Designing a nanobody against a Streptomyces DUF3846 protein

The surface covered by this nanobody, on a DUF3846 domain-containing protein from Streptomyces, consisted mainly of an exposed strand and a neighboring helix bearing both acidic and hydrophobic side chains. All structures and binding effects described here were predicted by computer, and none was measured experimentally.

Target sequence: MPTLLQNGYALRVEPTGGFRLLDWDADTCPQDALGADQVRSVDLTTQLIMWTDELAVPLGLPANAPARQLLHAYQANPTPVCGVAVFTGSTRAGALLGLTEDQALMLVDRYFNRHRDVPRPRR

Starting nanobody: DVQLVESGGGLVQAGGSLRLSCAASGFTARFMKEYWGRQAPGKGREWVSDIRVRSGKTYYASSVKGRFTISRDNAKNTLYLQMNNLKPEDTALYYCVKFVLSGSLISPVWGQGTQVTVSS

Here is the predicted structure of the unmutated complex.
Amino acid sequence: MPTLLQNGYALRVEPTGGFRLLDWDADTCPQDALGADQVRSVDLTTQLIMWTDELAVPLGLPANAPARQLLHAYQANPTPVCGVAVFTGSTRAGALLGLTEDQALMLVDRYFNRHRDVPRPRR
Amino acid sequence: DVQLVESGGGLVQAGGSLRLSCAASGFTARFMKEYWGRQAPGKGREWVSDIRVRSGKTYYASSVKGRFTISRDNAKNTLYLQMNNLKPEDTALYYCVKFVLSGSLISPVWGQGTQVTVSS
């Protein structure tokens, strides 16, 4: 990626329902994106990783229902998510990457239930 | 504070055409993804078509592919839906949605909709 950051995003999902696009570059790490010293990762696909604060449960951080809802696309019975969740990409070899714009928008769209052939409830 | 206004709906005979517009007004923001949905009487909301603002990639529901074309005017931030060969089953309230990026926060904004009625 010499002149164009194709994988230039992370998606921060807050327990309160905020979805934030973060800039991601070679100097960005999950600890800074989460504001946490110790982090836990979950490989959702070969190209998608979710990060959380490893101490989220011991610290009593609030449940993150929006992030857990996203996990239903990847896990049959998702475990609870506590505190902030950050989504990043990865290479097939497991190297950490940011998300492309399309990957980030796919996650946001999935949360709002936007499927090509599925009606969306009005709010 | 972004507001969306749809227009171009109306009554048309089967086989006819309409072009819907969705104009954005209010506070300046970046738009990431835009789409059209519809809701027929007594039915749930149906996704119809979307467009990615930066890449221009488009996607269509199987029920409208080949008949409807989504597009946008980047200078005016206006979203369009060209609807050809309309059928009575296309009768619905058509609404637009734009994903807005304000600072780092990304969220949807919804229009009120414009009625399309197709008579046989």

Residues are numbered sequentially along each chain, without an antibody numbering scheme. Initially, binder S104 and I106 in CDR3 made backbone hydrogen bonds with L21 and F19 of the target strand. Binder M32, K33 and F99 met the helix, while the framework reached the target's C-terminal tail. Each round applied swaps to the parent, the best design up to that point.

Round 1 tried V97->Y + S104->Y in CDR3. Binder V97 had no consistent contact, while S104 hydrogen-bonded to target R20 as well as L21. Computed binding was essentially unchanged, and the parent stayed. In a shifted pose, Y97 grazed target N113 and V118, and Y104 kept the backbone bond but lost R20. The serine's bond to R20 therefore seemed dispensable, unless other changes compensated.

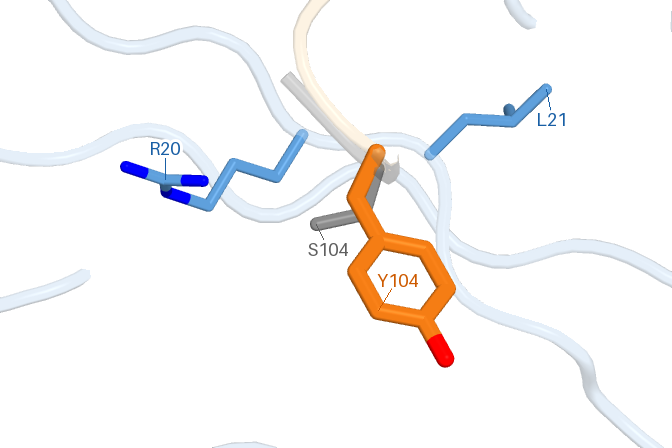
S104->Y is shown with the old side chain in gray, the new one in orange, and target R20 and L21 in blue. Here and below, any dashes link polar atoms that lie close in one sampled model; some don't hold up in repeat predictions, and the text doesn't count them.

Round 2 made M32->N + I106->W. Binder M32 in CDR1 had rested against target E101 and L105, and I106 against target F19, L21 and V108. The pair was computed to be strongly unfavorable and was dropped. No reliable pose emerged. A polar asparagine may have suited target L105 poorly, or tryptophan may have been too bulky to fit between strand and helix.

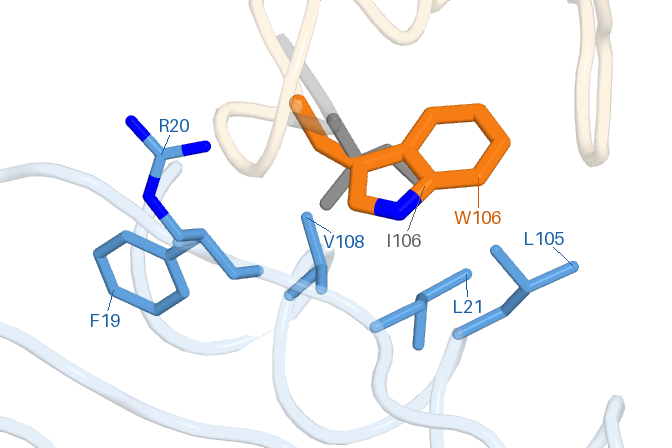
I106->W is overlaid on the parent's pose near target F19, L21 and V108.

Round 3 introduced L105->S + P108->E into CDR3. Binder L105 had lain against target G18 and R20, and P108 against target F112. Computed binding stayed about level, so the parent was retained. The pose moved, with S105 hydrogen-bonding to target R20 and E108 still touching F112. Both positions appeared to tolerate polar side chains.

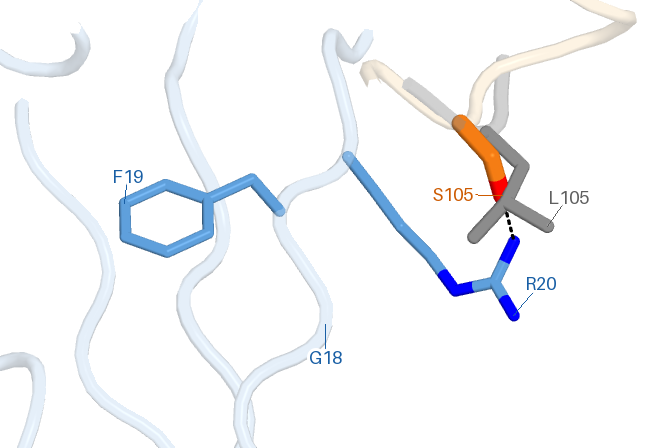
Binder L105->S appears beside target G18, F19 and R20.

Round 4 combined R52->M + S104->D. Binder R52 in CDR2 had only brushed target D102, and S104 was bonded to target R20 and L21. Computed binding went up, and this design became the parent. In an adjusted pose, M52 packed against target D102, while D104 kept the backbone bond and formed a salt bridge with R20. Pairing opposite charges plausibly helped, although the methionine may have contributed too.

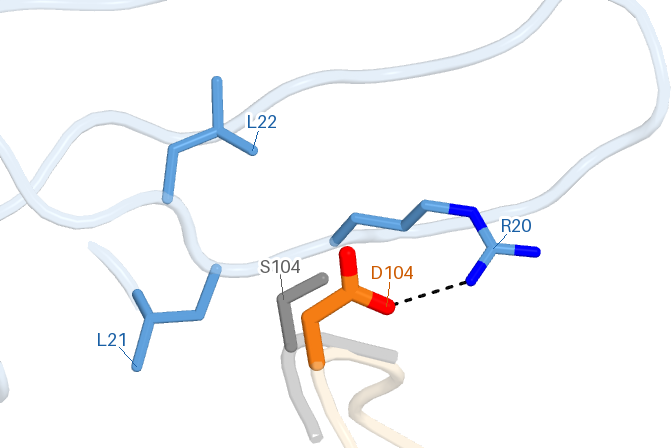
S104->D is drawn with target R20, L21 and L22.

Round 5 brought M32->L + F99->N + P108->A. Binder M32 had contacted target E101 and L105, F99 in CDR3 had covered target V108, D109 and F112, and P108 had touched F112. The set was computed to be favorable and was carried forward. Target L105 now met binder L32 and K33, and target F112 met A108 but hardly N99. The shifted pose also brought binder R30 onto target M1. With so much packing lost at position 99, the contacts did not readily explain the gain.

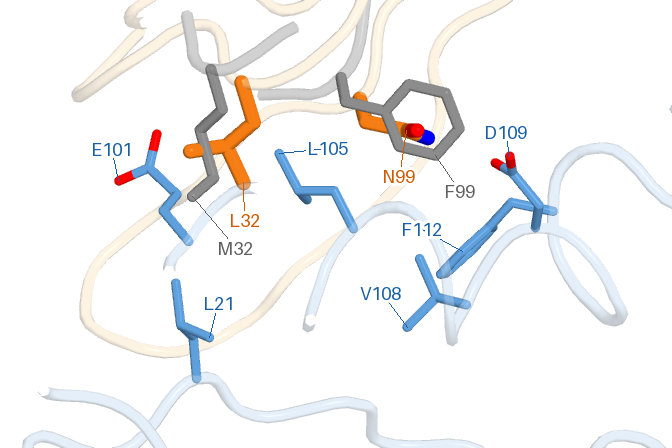
M32->L and F99->N are shown near target E101, L105, V108, D109 and F112.

Round 6 changed CDR2 with T58->I + Y59->D. Binder T58 had no lasting contact, and Y59 leaned on target R116. Computed binding went up, and both swaps entered the parent. I58 likewise made no steady contact, whereas D59 stayed against R116 and added a salt bridge to it. That charge pair was the likeliest explanation, though an indirect effect of isoleucine could not be excluded.

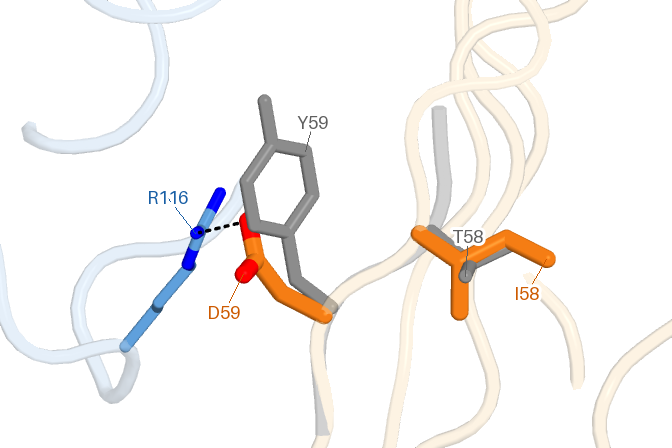
T58->I and Y59->D appear with target R116.

Round 7 tested N99->F + D104->G. Binder N99 had grazed target F112, and D104 held the salt bridge to target R20. Computed binding went down sharply, leaving the parent in place. F99 regained its helix contacts, but G104 kept only the backbone bond to L21. Restored aromatic packing apparently could not offset losing the charge pair, and glycine may also have loosened the loop.

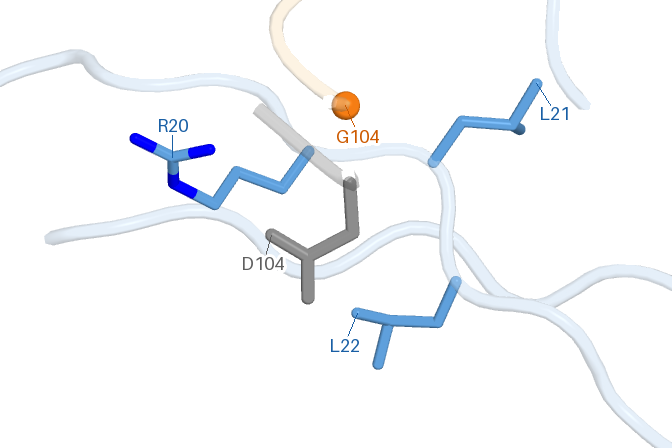
D104->G is shown beside target R20, L21 and L22.

Round 8 paired R54->S + D59->Y. Binder R54 in CDR2 had packed against target M1, T3 and L4, bonded to the P2 backbone and formed a salt bridge with E101. Binder D59 had paired with target R116. These swaps were computed to be highly unfavorable and were discarded. S54 managed only L4 packing and a hydrogen bond to E101, and Y59 had no stable contact. Removing either salt bridge could have been costly.

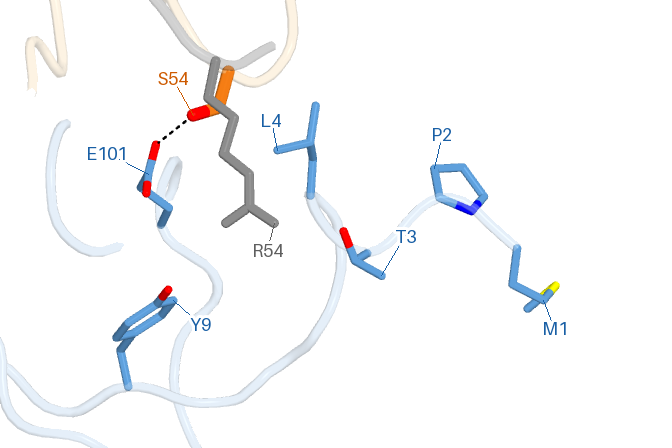
R54->S is drawn with target M1 through L4, Y9 and E101.

Round 9 altered CDR1 with R30->K + L32->F. Binder R30 had touched target M1 and paired with E101, while L32 sat against target L105. Computed binding went down steeply, and the parent stood. The variant could not be placed with confidence. The phenyl ring may have crowded the helix, or lysine may have replaced arginine poorly despite sharing its charge.

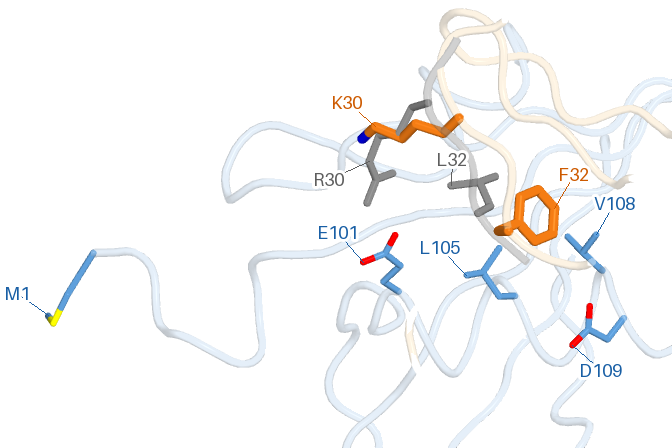
R30->K and L32->F appear near target M1, E101 and L105.

Round 10 joined R54->S + D104->G. Binder R54 had linked the target's N-terminus with E101, and D104 had engaged target R20 and L21. The combination was computed to be very unfavorable and was set aside. As the pose shifted, S54 retained just a hydrogen bond to E101, and G104 only skimmed the strand, without its backbone bond. Two separate anchors had probably weakened together.

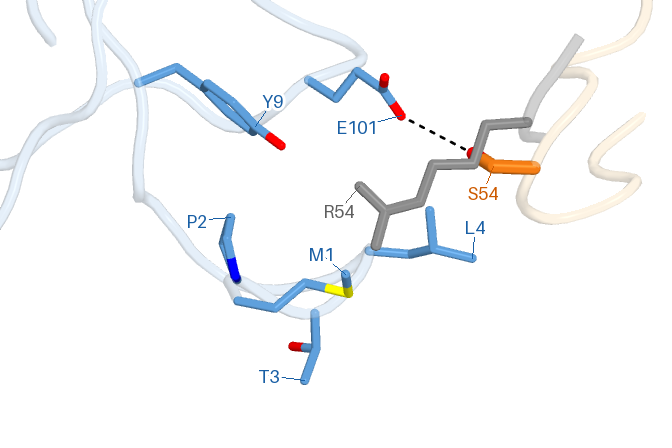
R54->S is shown alongside target M1 through L4, Y9 and E101.

Round 11 applied M52->R + I106->V. Binder M52 had lain against target D102 and M106, and I106 against target L21 and F112. Computed binding went down a long way, so neither swap was kept. R52 formed a salt bridge with D102 but left M106, while V106 kept its backbone bond to F19 but left L21. In the altered pose, binder R30 also lost its salt bridge to target E101. One new charge pair seemingly did not repay the disruption elsewhere.

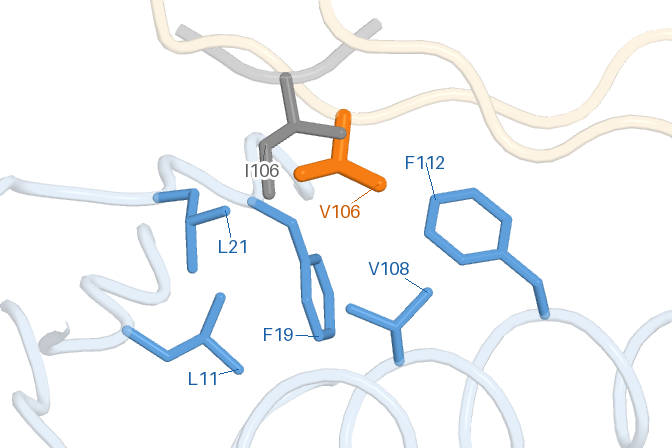
I106->V is drawn among target L11, F19, L21, V108 and F112.

Round 12 made the adjacent swaps R54->Q + S55->K. Binder R54 had held the target's N-terminus and E101, and S55 had hydrogen-bonded to target D102. The result was computed to be strongly unfavorable, and the parent remained. K55 gained a salt bridge to D102, but Q54 scarcely reached E101, and binder W47 and D50 lost contacts with target R116 as the pose moved. Glutamine probably lacked the reach and charge of arginine, although lysine may have shared the blame.

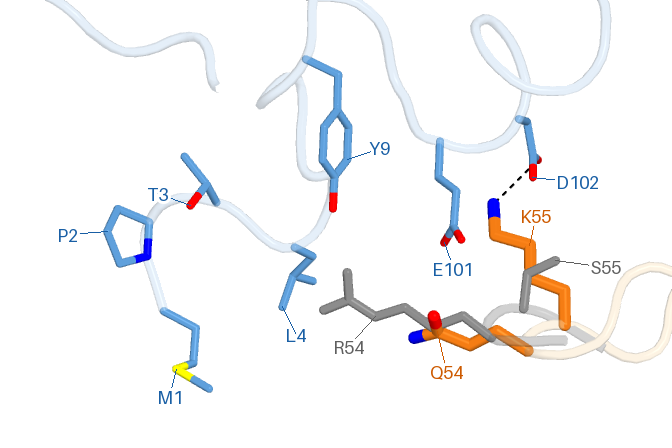
R54->Q and S55->K appear with target M1 through L4, E101 and D102.

Round 13 tried D50->T + D104->S. Binder D50 in CDR2 had paired with target R116 while lying near the similarly charged D109, and binder D104 had paired with target R20. Computed binding went down greatly, and the swaps were rejected. There was no dependable pose to inspect. Removing both acids presumably cost more than any relief from repulsion.

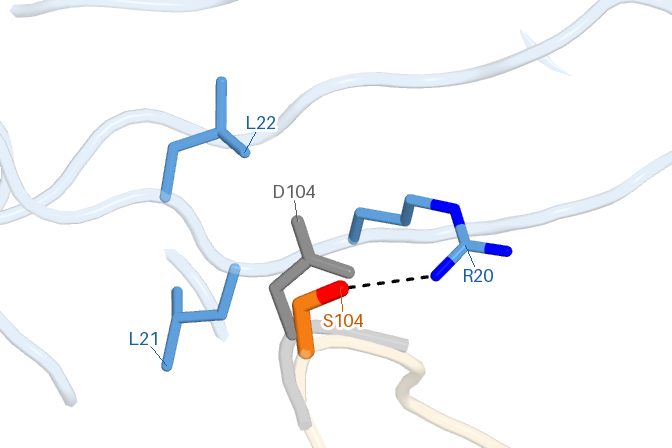
D104->S is shown next to target R20, L21 and L22.

Round 14 introduced L32->F + S107->R. Binder L32 had packed against target L105, and S107 in CDR3 had lightly touched target F112. This pair was computed to be highly unfavorable and was not retained. The pose was again uncertain. Phenylalanine at position 32, shared with round 9, was a reasonable suspect, but it had not been tested alone.

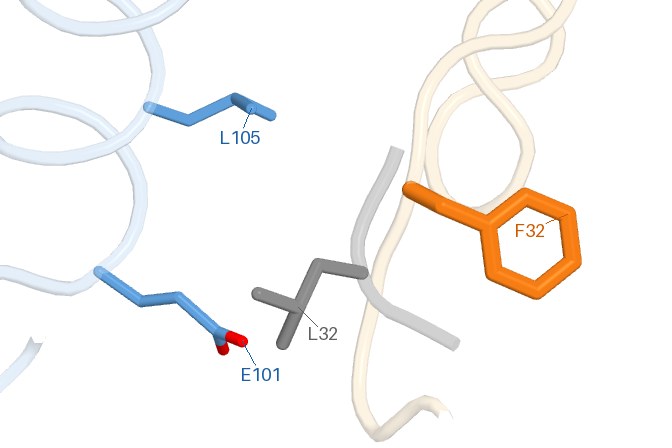
L32->F is drawn with target E101 and L105.

Round 15 combined Y35->G + N99->D + D104->Y. Binder Y35 in CDR1 had rested on target N113, N99 had brushed target F112, and D104 had paired with target R20. Computed binding went down by a wide margin, and the parent was kept. Without a trustworthy pose, the cause stayed open. Losing the acid at 104, hollowing out position 35 and adding negative charge near target D109 were all plausible costs.

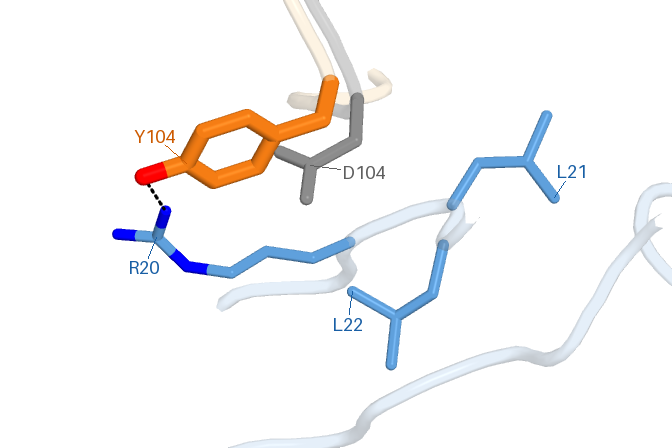
D104->Y appears beside target R20, L21 and L22.

Round 16 tested L32->K + K57->I + S107->Y. Binder L32 had contacted target L105, K57 in CDR2 had grazed target D102 and M106, and S107 had grazed target F112. The swaps were computed to be very unfavorable and were dropped. No convincing pose was found. A charged lysine facing leucine may have been a poor match, though the other swaps could also have mattered.

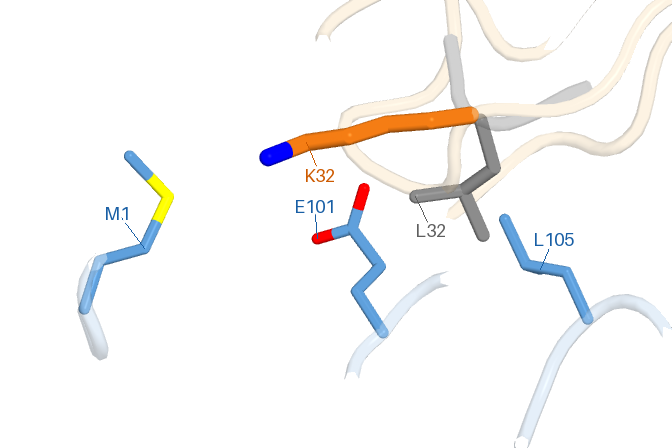
L32->K is overlaid on the parent's pose near target M1, E101 and L105.

The best design overall was the parent from round 6, carrying M32->L + R52->M + T58->I + Y59->D + F99->N + S104->D + P108->A. Its computed binding was far above that of the starting nanobody, and its interface was predicted with confidence.

Final nanobody: DVQLVESGGGLVQAGGSLRLSCAASGFTARFLKEYWGRQAPGKGREWVSDIMVRSGKIDYASSVKGRFTISRDNAKNTLYLQMNNLKPEDTALYYCVKNVLSGDLISAVWGQGTQVTVSS

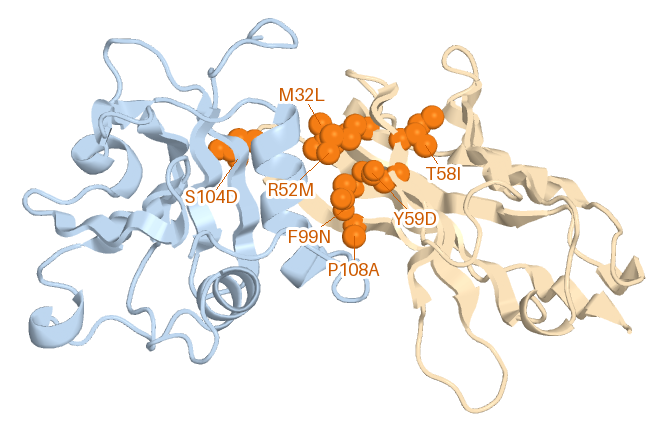
The whole final complex shows the target in pale blue, the binder in pale orange, and the side chains changed from the start as orange spheres.

For this target, the predictions favored complementary charges around a hydrophobic patch. Binder D104 faced target R20, and binder D50 and D59 faced target R116. Basic side chains met the helix acids, with binder R30 and R54 at target E101 and binder K33 at target D109. The long arginine at position 54 also reached the target's N-terminus.

The favored packing came from medium-sized nonpolar side chains: binder L32 on target L105, binder M52 on target D102 and M106, and binder I106 on target L21 and F112. Binder positions 104 and 106 also held the target strand through their backbones, while positions 99, 105 and 108 appeared more permissive.

The predictions argued against removing the acid at binder position 104, shortening R54, resizing I106, or placing a polar, charged or aromatic residue at position 32. Because every swap was made alongside others, these preferences were inferences, best supported where they recurred at positions 32, 54 and 104.